# Substitutions in an antibody against a DUF2187 protein

A tyrosine on a loop of the target, a DUF2187 domain-containing protein from Secundilactobacillus, rests against a tryptophan and an asparagine of the starting antibody Fv.

Target sequence: MNIGDEVSFKLDGESFTGFIDKAYQNSYMVTFKADNPEIVDKYHDRVVINNKKLTLIKAAPQPEVDPEADDSSEDEEK

Starting antibody: VH: QVQLVQSGAEVKKPGASVKVSCKAFGYTFTSYFIHWVRQAPGQGLEWVGWIDPELGITNYAQKFQGRVTMTRDTSISTAYMELSRLRSDDTAVYYCARTDYADEGMDIWGQGTMVTVSS VL: DIQMTQSPSSVSASVGDRVTIACRASESVRNDLNWYQQRPGKAPQLLIYAASKLQSGVPSRFSGSGSGTDFTLTINSLQPEDFATYYCQQTYGAEPTFGGGTKLEIK

The predicted pose of the binder on its target:
């Protein structure tokens, strides 16, 4: 998973979708929007989620990368 | 009043471990990340890691990976940093600080905890 | 990780002077750049976040600018309480890293 990917995840048993904004060792910061006031109050519009609890929905468009440096490149989705 | 209050100074021998506490007052503890930052005498600031108190997720600087453990007890609004296998170059003031998100500015800092490692 | 280079390492100035401090990142950090002030014997205090946004309670004589790799903290009309060490910090990478600091001393 890469920055800009669209992902799904759960918070307090409720499902959400959002976009990867930053990567950490074993987690990602994901930006998302919720309508549930309790979720908005608790998490606002960003949350850090463990790698294993994210599901990829749609890969982000990838810029041209160094062929030796990055094996995670994806072309724009079809 | 919003504040972070840290445990007192520690003197340790090389090879020992230290556990520093950081208690939050005046705000919802689980709504903010807790970072740990250290400063060796006369030196600059060095980031050690952060913990999300709500979800228990941690992120450590590679330099400390395998030696640092960050935990929290939400029932007493307290974060902890434990550093093991201490050596003399771990001598520093250790600060806790909060951020709204992991990538925001540290708006409230603890008073610092001096950890001295000497043989 | 992302290295942050601050310059100068120290500067001498007088009350009323205008001072600029530079911070350069080894790769783009977008606008995820903070500035802190640390007075001797005290914890750091946040001055500027998101490269240019002034933290609540910080005097307007402080300003930040820049994006990507090159950032500047400016202090207009120095006051006696501004003599301290200043640190930049990036928060884009997996490891938030600080610059080496700039000590601002009274001339």
């Amino acid at each position: 998973m890469n920055i800009g990917d669209e992902v799904s995840f759960k918070l307090d048993g409720e499902s959400f979708t959002g976009f990867i904004d930053k990567a950490y060792q074993n987690s990602y910061m994901v930006t998302f929007k919720a309508d549930n006031p309790e979720i908005v109050d608790k998490y606002h519009d960003r949350v850090v989620i463990n790698n294993k609890k994210l599901t990829l929905i749609k890969a982000a468009p990838q810029p041209e990368v160094d062929p030796e440096a990055d094996d995670s490149s994806e072309d724009e989705e079809k | 009043q919003v504040q972070l209050v840290q445990s007192g100074a520690e003197v340790k021998k090389p090879g020992a471990s230290v556990k520093v506490s950081c208690k939050a007052f005046g705000y919802t503890f689980t709504s903010y990340f807790i970072h740990w930052v250290r400063q060796a005498p006369g030196q600059g600031l060095e980031w050690v890691g952060w913990i999300d108190p709500e979800l228990g997720i941690t992120n450590y600087a590679q330099k400390f990976q395998g030696r640092v453990t960050m935990t929290r007890d939400t029932s007493i609004s307290t974060a902890y940093m434990e550093l093991s296998r201490l050596r003399s170059d771990d001598t520093a003031v250790y600060y806790c600080a909060r951020t709204d998100y992991a990538d925001e500015g540290m708006d409230i800092w603890g008073q610092g905890t001096m950890v001295t490692v000497s043989s | 990780d992302i290295q942050m280079t601050q310059s100068p390492s120290s500067v001498s100035a007088s009350v009323g002077d205008r001072v600029t401090i530079a911070c350069r990142a080894s790769e783009s950090v977008r606008n995820d750049l903070n500035w802190y002030q640390q007075r001797p014997g005290k914890a750091p205090q946040l001055l500027i976040y998101a490269a240019s946004k002034l933290q609540s309670g910080v005097p307007s004589r402080f300003s930040g600018s820049g994006s990507g790799t090159d950032f500047t903290l400016t202090i207009n009309s120095l006051q006696p309480e501004d003599f301290a060490t200043y640190y930049c910090q990036q928060t884009y990478g997996a490891e938030p890293t600080f610059g080496g600091g700039t000590k601002l001393e009274i001339k």

The structures and binding effects described here are computed, so they are plausible estimates and not measurements. Numbering runs sequentially along each chain and follows no antibody scheme.

That tyrosine is target Y24. The site also includes strands bearing K22, M29, R46 and V48, and a helical stretch bearing K42 and Y43. Each design is compared with the parent sequence, meaning the best one so far.

## Heavy-chain A102L

The A102L variant is predicted to associate with the target less readily than the parent sequence. This CDR-H3 alanine only grazes target Y24, M29 and V48. Leucine may be too bulky here, though the variant cannot be placed reliably enough to tell.

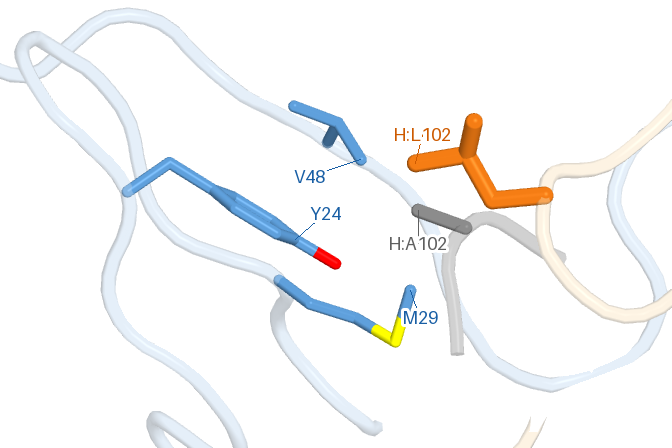
Heavy-chain A102L, with the old side chain in gray, the new one in orange, and target Y24, M29 and V48 in blue. These views use one predicted model apiece and draw its polar contacts as dashes; the text counts only contacts that most of the models share.

## Heavy-chain I57V/D100N

I57V/D100N is classed as affinity-enhancing in the prediction. In CDR-H2, isoleucine lies against target V48, I49 and N50, while the shorter valine keeps only N50. In CDR-H3, asparagine removes a negative charge and loses a faint contact with target H44.

Elsewhere, heavy-chain L55 settles against target Y43, while hydrogen bonds from the heavy-chain Y60 backbone to target Q25 and from heavy-chain Y101 to target H44 disappear. Neither substitution can be credited alone, and both enter the parent sequence.

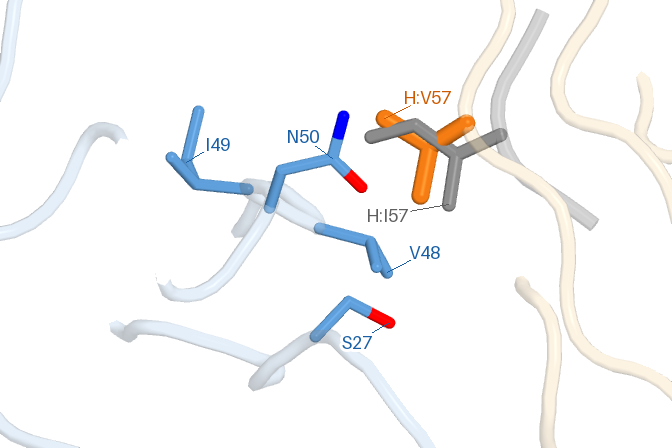
Heavy-chain I57V beside target S27, V48, I49 and N50.

## Heavy-chain E54N/light-chain N31S

Relative to the parent sequence, E54N/N31S keeps predicted affinity near baseline. The CDR-H2 glutamate forms a salt bridge with target K42 but also sits near the negative target D12. Asparagine only brushes target K42 and Y43, so lost attraction and relieved repulsion may offset each other in this setting. Light-chain position 31 makes no lasting contact either way, and the pair is not kept.

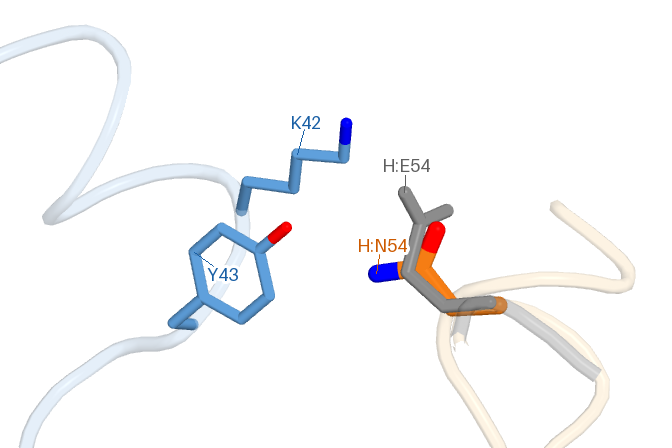
Heavy-chain E54N beside target K42 and Y43.

## Heavy-chain Y101L

Introduce Y101L and you get essentially no shift in predicted binding. The CDR-H3 tyrosine rests against target H44 and R46. Leucine retains the R46 contact, suggesting that an aromatic ring is dispensable, although heavy-chain L55 leaves target Y43. The parent sequence keeps its tyrosine.

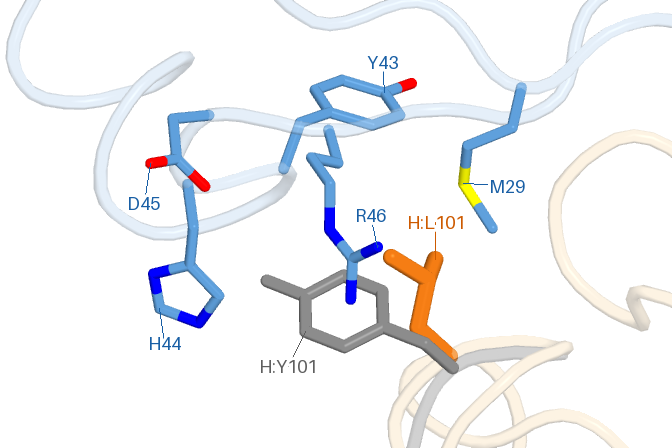
Heavy-chain Y101L among target M29, Y43, H44, D45 and R46.

## Heavy-chain S31D/Y101L

The S31D/Y101L variant is expected to bind about as readily as the parent sequence. Neither serine nor aspartate at this CDR-H1 position engages the target steadily. The leucine now meets target M29 and R46, again appearing an adequate replacement for tyrosine. Neither substitution is carried forward.

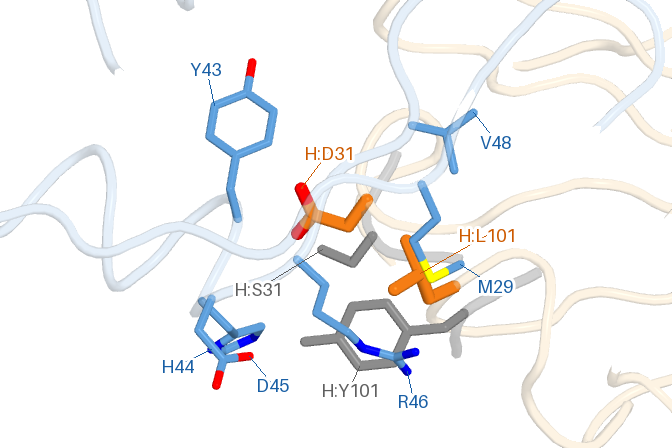
Heavy-chain S31D/Y101L with target residues including M29, H44 and R46.

## Heavy-chain F33N/Y101F

The prediction classes F33N/Y101F as strongly affinity-reducing. Heavy-chain F33 in CDR-H1 covers target V48, a nonpolar surface poorly suited to asparagine. Y101F removes only a hydroxyl, at a position that tolerates leucine. F33N is therefore the likelier cause, but it is not tested alone and no dependable complex emerges.

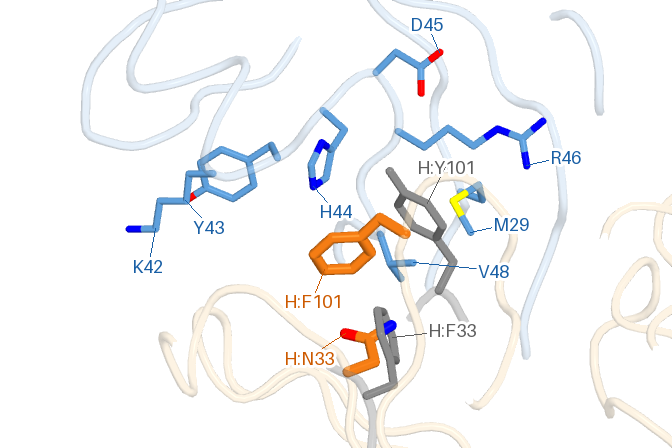
Heavy-chain F33N/Y101F with target residues including H44, R46 and V48.

## Heavy-chain A102L on the I57V/D100N background

Against the current parent sequence, A102L lowers predicted affinity. Where alanine lightly touches target Y24 and M29, leucine presses against Y24, and the light-chain Y92 backbone gains a hydrogen bond to target K22. However, heavy-chain D103 loses its salt bridge to target K22 and its packing against K22 and M29. The larger side chain seems to gain contact at its neighbor's expense.

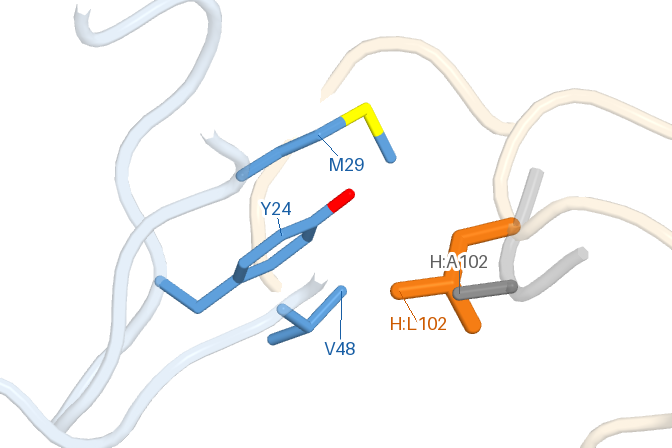
Heavy-chain A102L beside target Y24, M29 and V48.

## Heavy-chain Y101I/D103E

Introduce Y101I/D103E and predicted binding declines. Heavy-chain D103, in CDR-H3, forms salt bridges with target K22 and R46, whereas glutamate finds no stable partner despite its identical charge. Isoleucine gives up the tyrosine's packing and only skims target R46, which also loses its salt bridge to heavy-chain E104. Either the longer acid or isoleucine's branching near the backbone could be responsible.

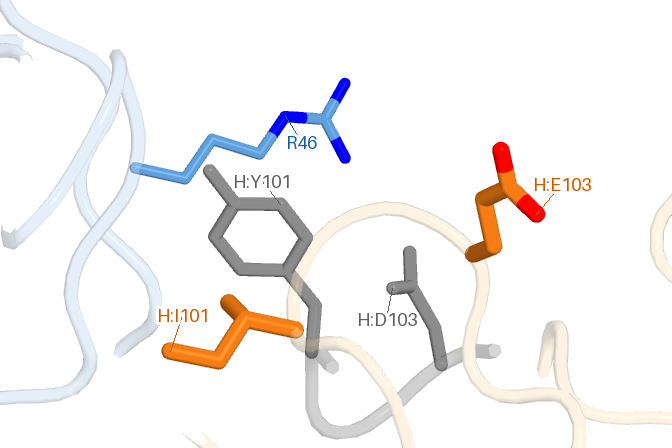
Heavy-chain Y101I/D103E near target R46, with the old binder laid onto the new pose.

## Heavy-chain D103Y

The D103Y variant is modelled as associating less readily than the parent sequence. Tyrosine cannot replace the aspartate's charge pairing with target K22 and R46, and it makes no persistent contact of its own. Heavy-chain Y101 also comes away from target R46. This single substitution suggests that the small acid matters.

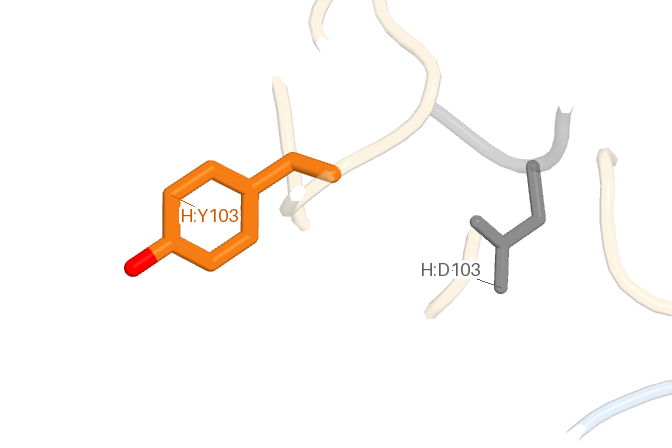
Heavy-chain D103Y, with the old binder laid onto the new pose and no target residue close enough to draw.

## Heavy-chain N59L

N59L is predicted to be strongly affinity-reducing. This CDR-H2 asparagine lies against target Y24 and hydrogen-bonds to the backbone of target Q25. Leucine is similar in size but lacks the polar amide. That may explain the loss, although the variant has no trustworthy bound structure to confirm it.

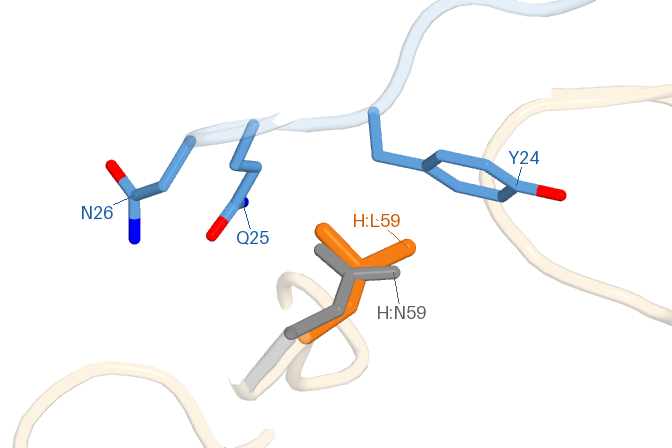
Heavy-chain N59L beside target Y24, Q25 and N26.

## Heavy-chain D103F

With the parent sequence as the baseline, D103F lowers computed affinity. Phenylalanine keeps contact with target M29 but forfeits the salt bridges to target K22 and R46. Heavy-chain Y101 shifts from target R46 to Y43, and heavy-chain E104 also releases R46. Nonpolar packing appears a poor exchange for charge pairing at this basic patch.

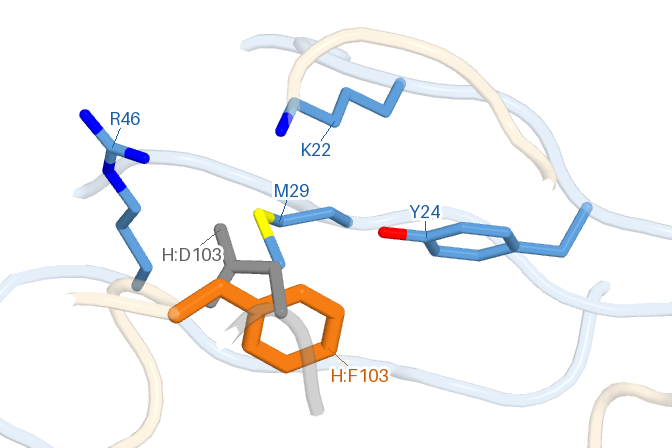
Heavy-chain D103F among target K22, Y24, M29 and R46.

## Heavy-chain W50Y/A102Y

Introduce W50Y/A102Y and you get a steep decline in predicted binding. The CDR-H2 tryptophan spans target Y24 and V48, and tyrosine offers a smaller ring. A102Y adds bulk near target Y24 and M29, where leucine is already unfavorable. Either could hurt, and the variant's placement is too uncertain to show how.

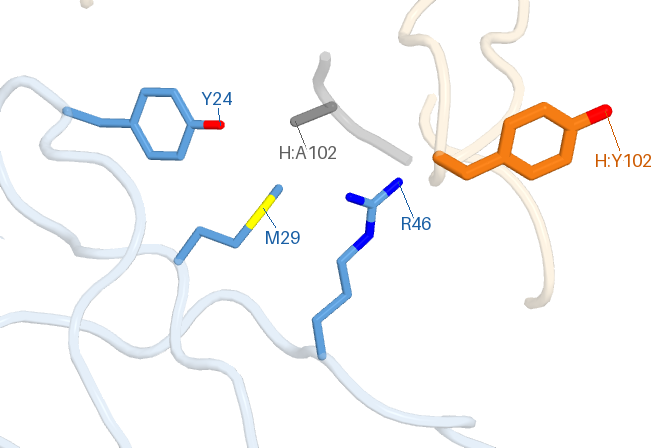
Heavy-chain A102Y near target Y24, M29 and R46, with the variant laid onto the earlier design's pose.

## Heavy-chain L55V

The L55V variant is expected to bind less readily than the parent sequence. The CDR-H2 leucine reaches target Y43, and valine is apparently too short to follow. Heavy-chain W50 also loses its packing against target V48, as does heavy-chain E54 against target K42. A restored hydrogen bond from the heavy-chain Y60 backbone to target Q25 does not make up the difference.

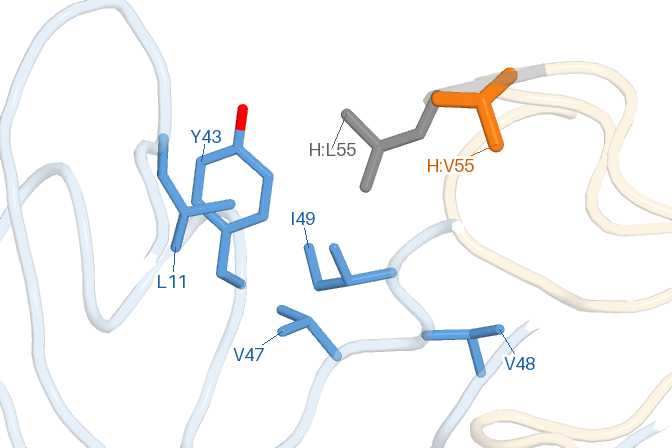
Heavy-chain L55V among target L11, Y43, V47, V48 and I49.

## Light-chain G93W

G93W comes out as strongly affinity-reducing in the prediction. The CDR-L3 glycine just grazes target Y24, and tryptophan makes no sustained contact, although light-chain A94 now meets that tyrosine. The loop may accommodate such bulk poorly, but the contacts do not explain so large a loss.

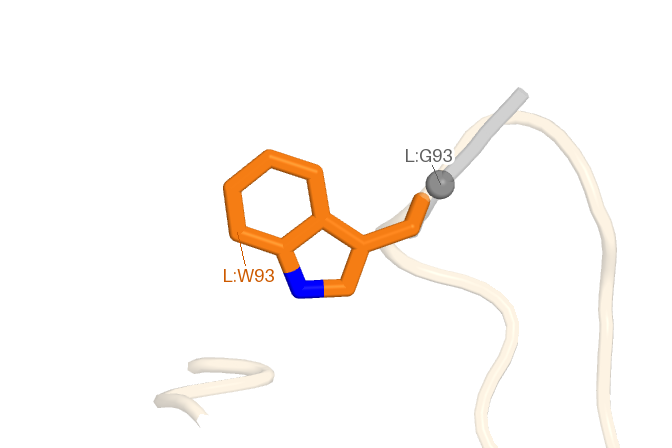
Light-chain G93W, with no target residue close enough to draw.

## Heavy-chain D52F

Compared with the parent sequence, D52F raises predicted affinity. The CDR-H2 aspartate has no regular partner, whereas phenylalanine lies against target Y43 and V48, plausibly burying more nonpolar surface.

The light-chain Y92 backbone also gains a hydrogen bond to target K22. These gains appear to outweigh the loss of heavy-chain D103's packing against target K22 and M29 and of heavy-chain E104's salt bridge to target R46. D52F joins the parent sequence.

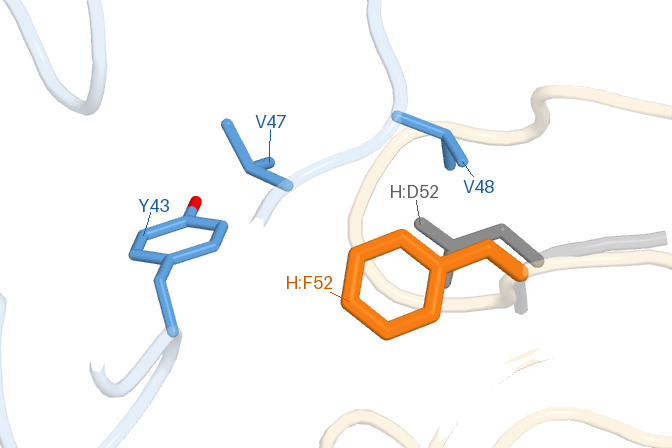
Heavy-chain D52F beside target Y43, V47 and V48.

## Heavy-chain N100R/light-chain G93N

Introduce N100R/G93N and predicted binding hardly moves. Unlike the asparagine it replaces, the long arginine reaches target H44, packing against it and forming a hydrogen bond. Light-chain position 93 loses a glancing contact with target K22. The added contacts bring no evident net benefit, and the pair is not kept.

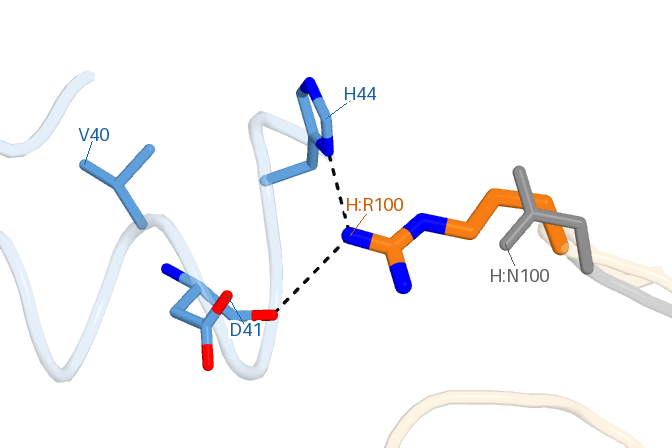
Heavy-chain N100R beside target V40, D41 and H44.

## Heavy-chain S31N/N59R

The S31N/N59R variant is predicted to associate far less readily than the parent sequence. Heavy-chain S31 only brushes target D41 and K42, while heavy-chain N59 rests against target Y24. The N59L result casts suspicion on the arginine, but the substitutions are not separated and the variant gives no reliable pose.

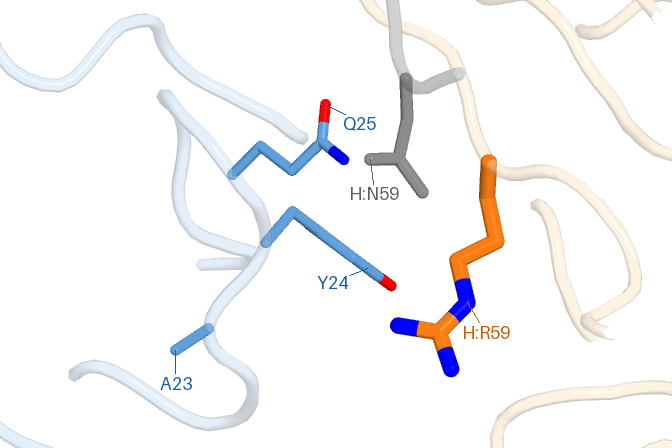
Heavy-chain N59R beside target A23, Y24 and Q25.

## Heavy-chain E54N on the I57V/D100N/D52F background

With the current parent sequence as the baseline, E54N sharply lowers predicted affinity. Asparagine still touches target Y43 and adds a hydrogen bond to it, but the salt bridge to target K42 is gone. Heavy-chain F52 also leaves target Y43, and heavy-chain Q62 loses a hydrogen bond to target Q25.

The earlier E54N design, which is roughly neutral, includes light-chain N31S and lacks heavy-chain F52. The glutamate's value therefore seems to depend on context, perhaps because it helps position the new ring.

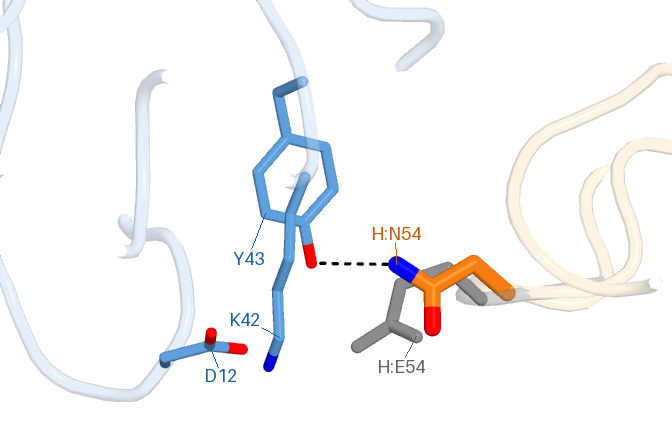
Heavy-chain E54N beside target D12, K42 and Y43.

## Heavy-chain D52F/I57V/D100N and what the target wants

The best design carries heavy-chain D52F/I57V/D100N. It is predicted to bind far better than the starting antibody, with moderate confidence in the modelled interface.

Final antibody: VH: QVQLVQSGAEVKKPGASVKVSCKAFGYTFTSYFIHWVRQAPGQGLEWVGWIFPELGVTNYAQKFQGRVTMTRDTSISTAYMELSRLRSDDTAVYYCARTNYADEGMDIWGQGTMVTVSS VL: DIQMTQSPSSVSASVGDRVTIACRASESVRNDLNWYQQRPGKAPQLLIYAASKLQSGVPSRFSGSGSGTDFTLTINSLQPEDFATYYCQQTYGAEPTFGGGTKLEIK

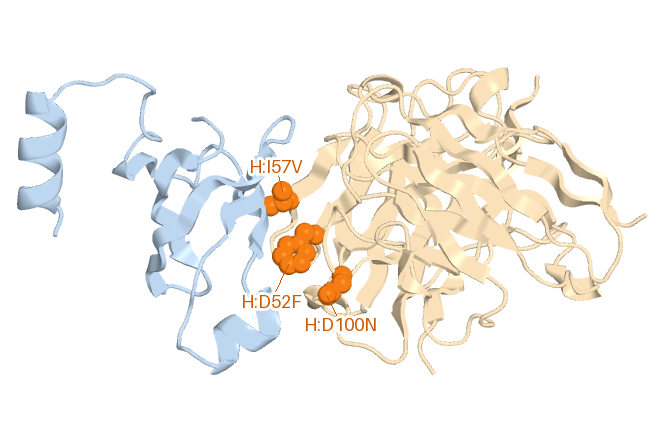
The final complex, with the target in pale blue, the antibody in pale orange and the substituted side chains as orange spheres.

The predictions favor aromatic and aliphatic cover over target Y24, Y43 and V48. Heavy-chain F33, W50 and F52 supply the rings, heavy-chain 55 does better with leucine's reach, and valine suffices at heavy-chain 57.

Around that patch, they favor specific polar partners: heavy-chain E54 for target K42, heavy-chain D103 for target R46, and heavy-chain N59 beside target Y24. Heavy-chain framework Q62 and Q65 hydrogen-bond to target Q25, and the backbone of light-chain T91 and Y92 holds target K22. Heavy-chain 101 accepts tyrosine or leucine against target R46.

The predictions disfavor bulk at heavy-chain 102, tryptophan at light-chain 93, aromatic replacements for heavy-chain D103, and the replacements tried for heavy-chain N59. They also argue for rechecking a seemingly neutral substitution, such as heavy-chain E54N, once its neighbors change.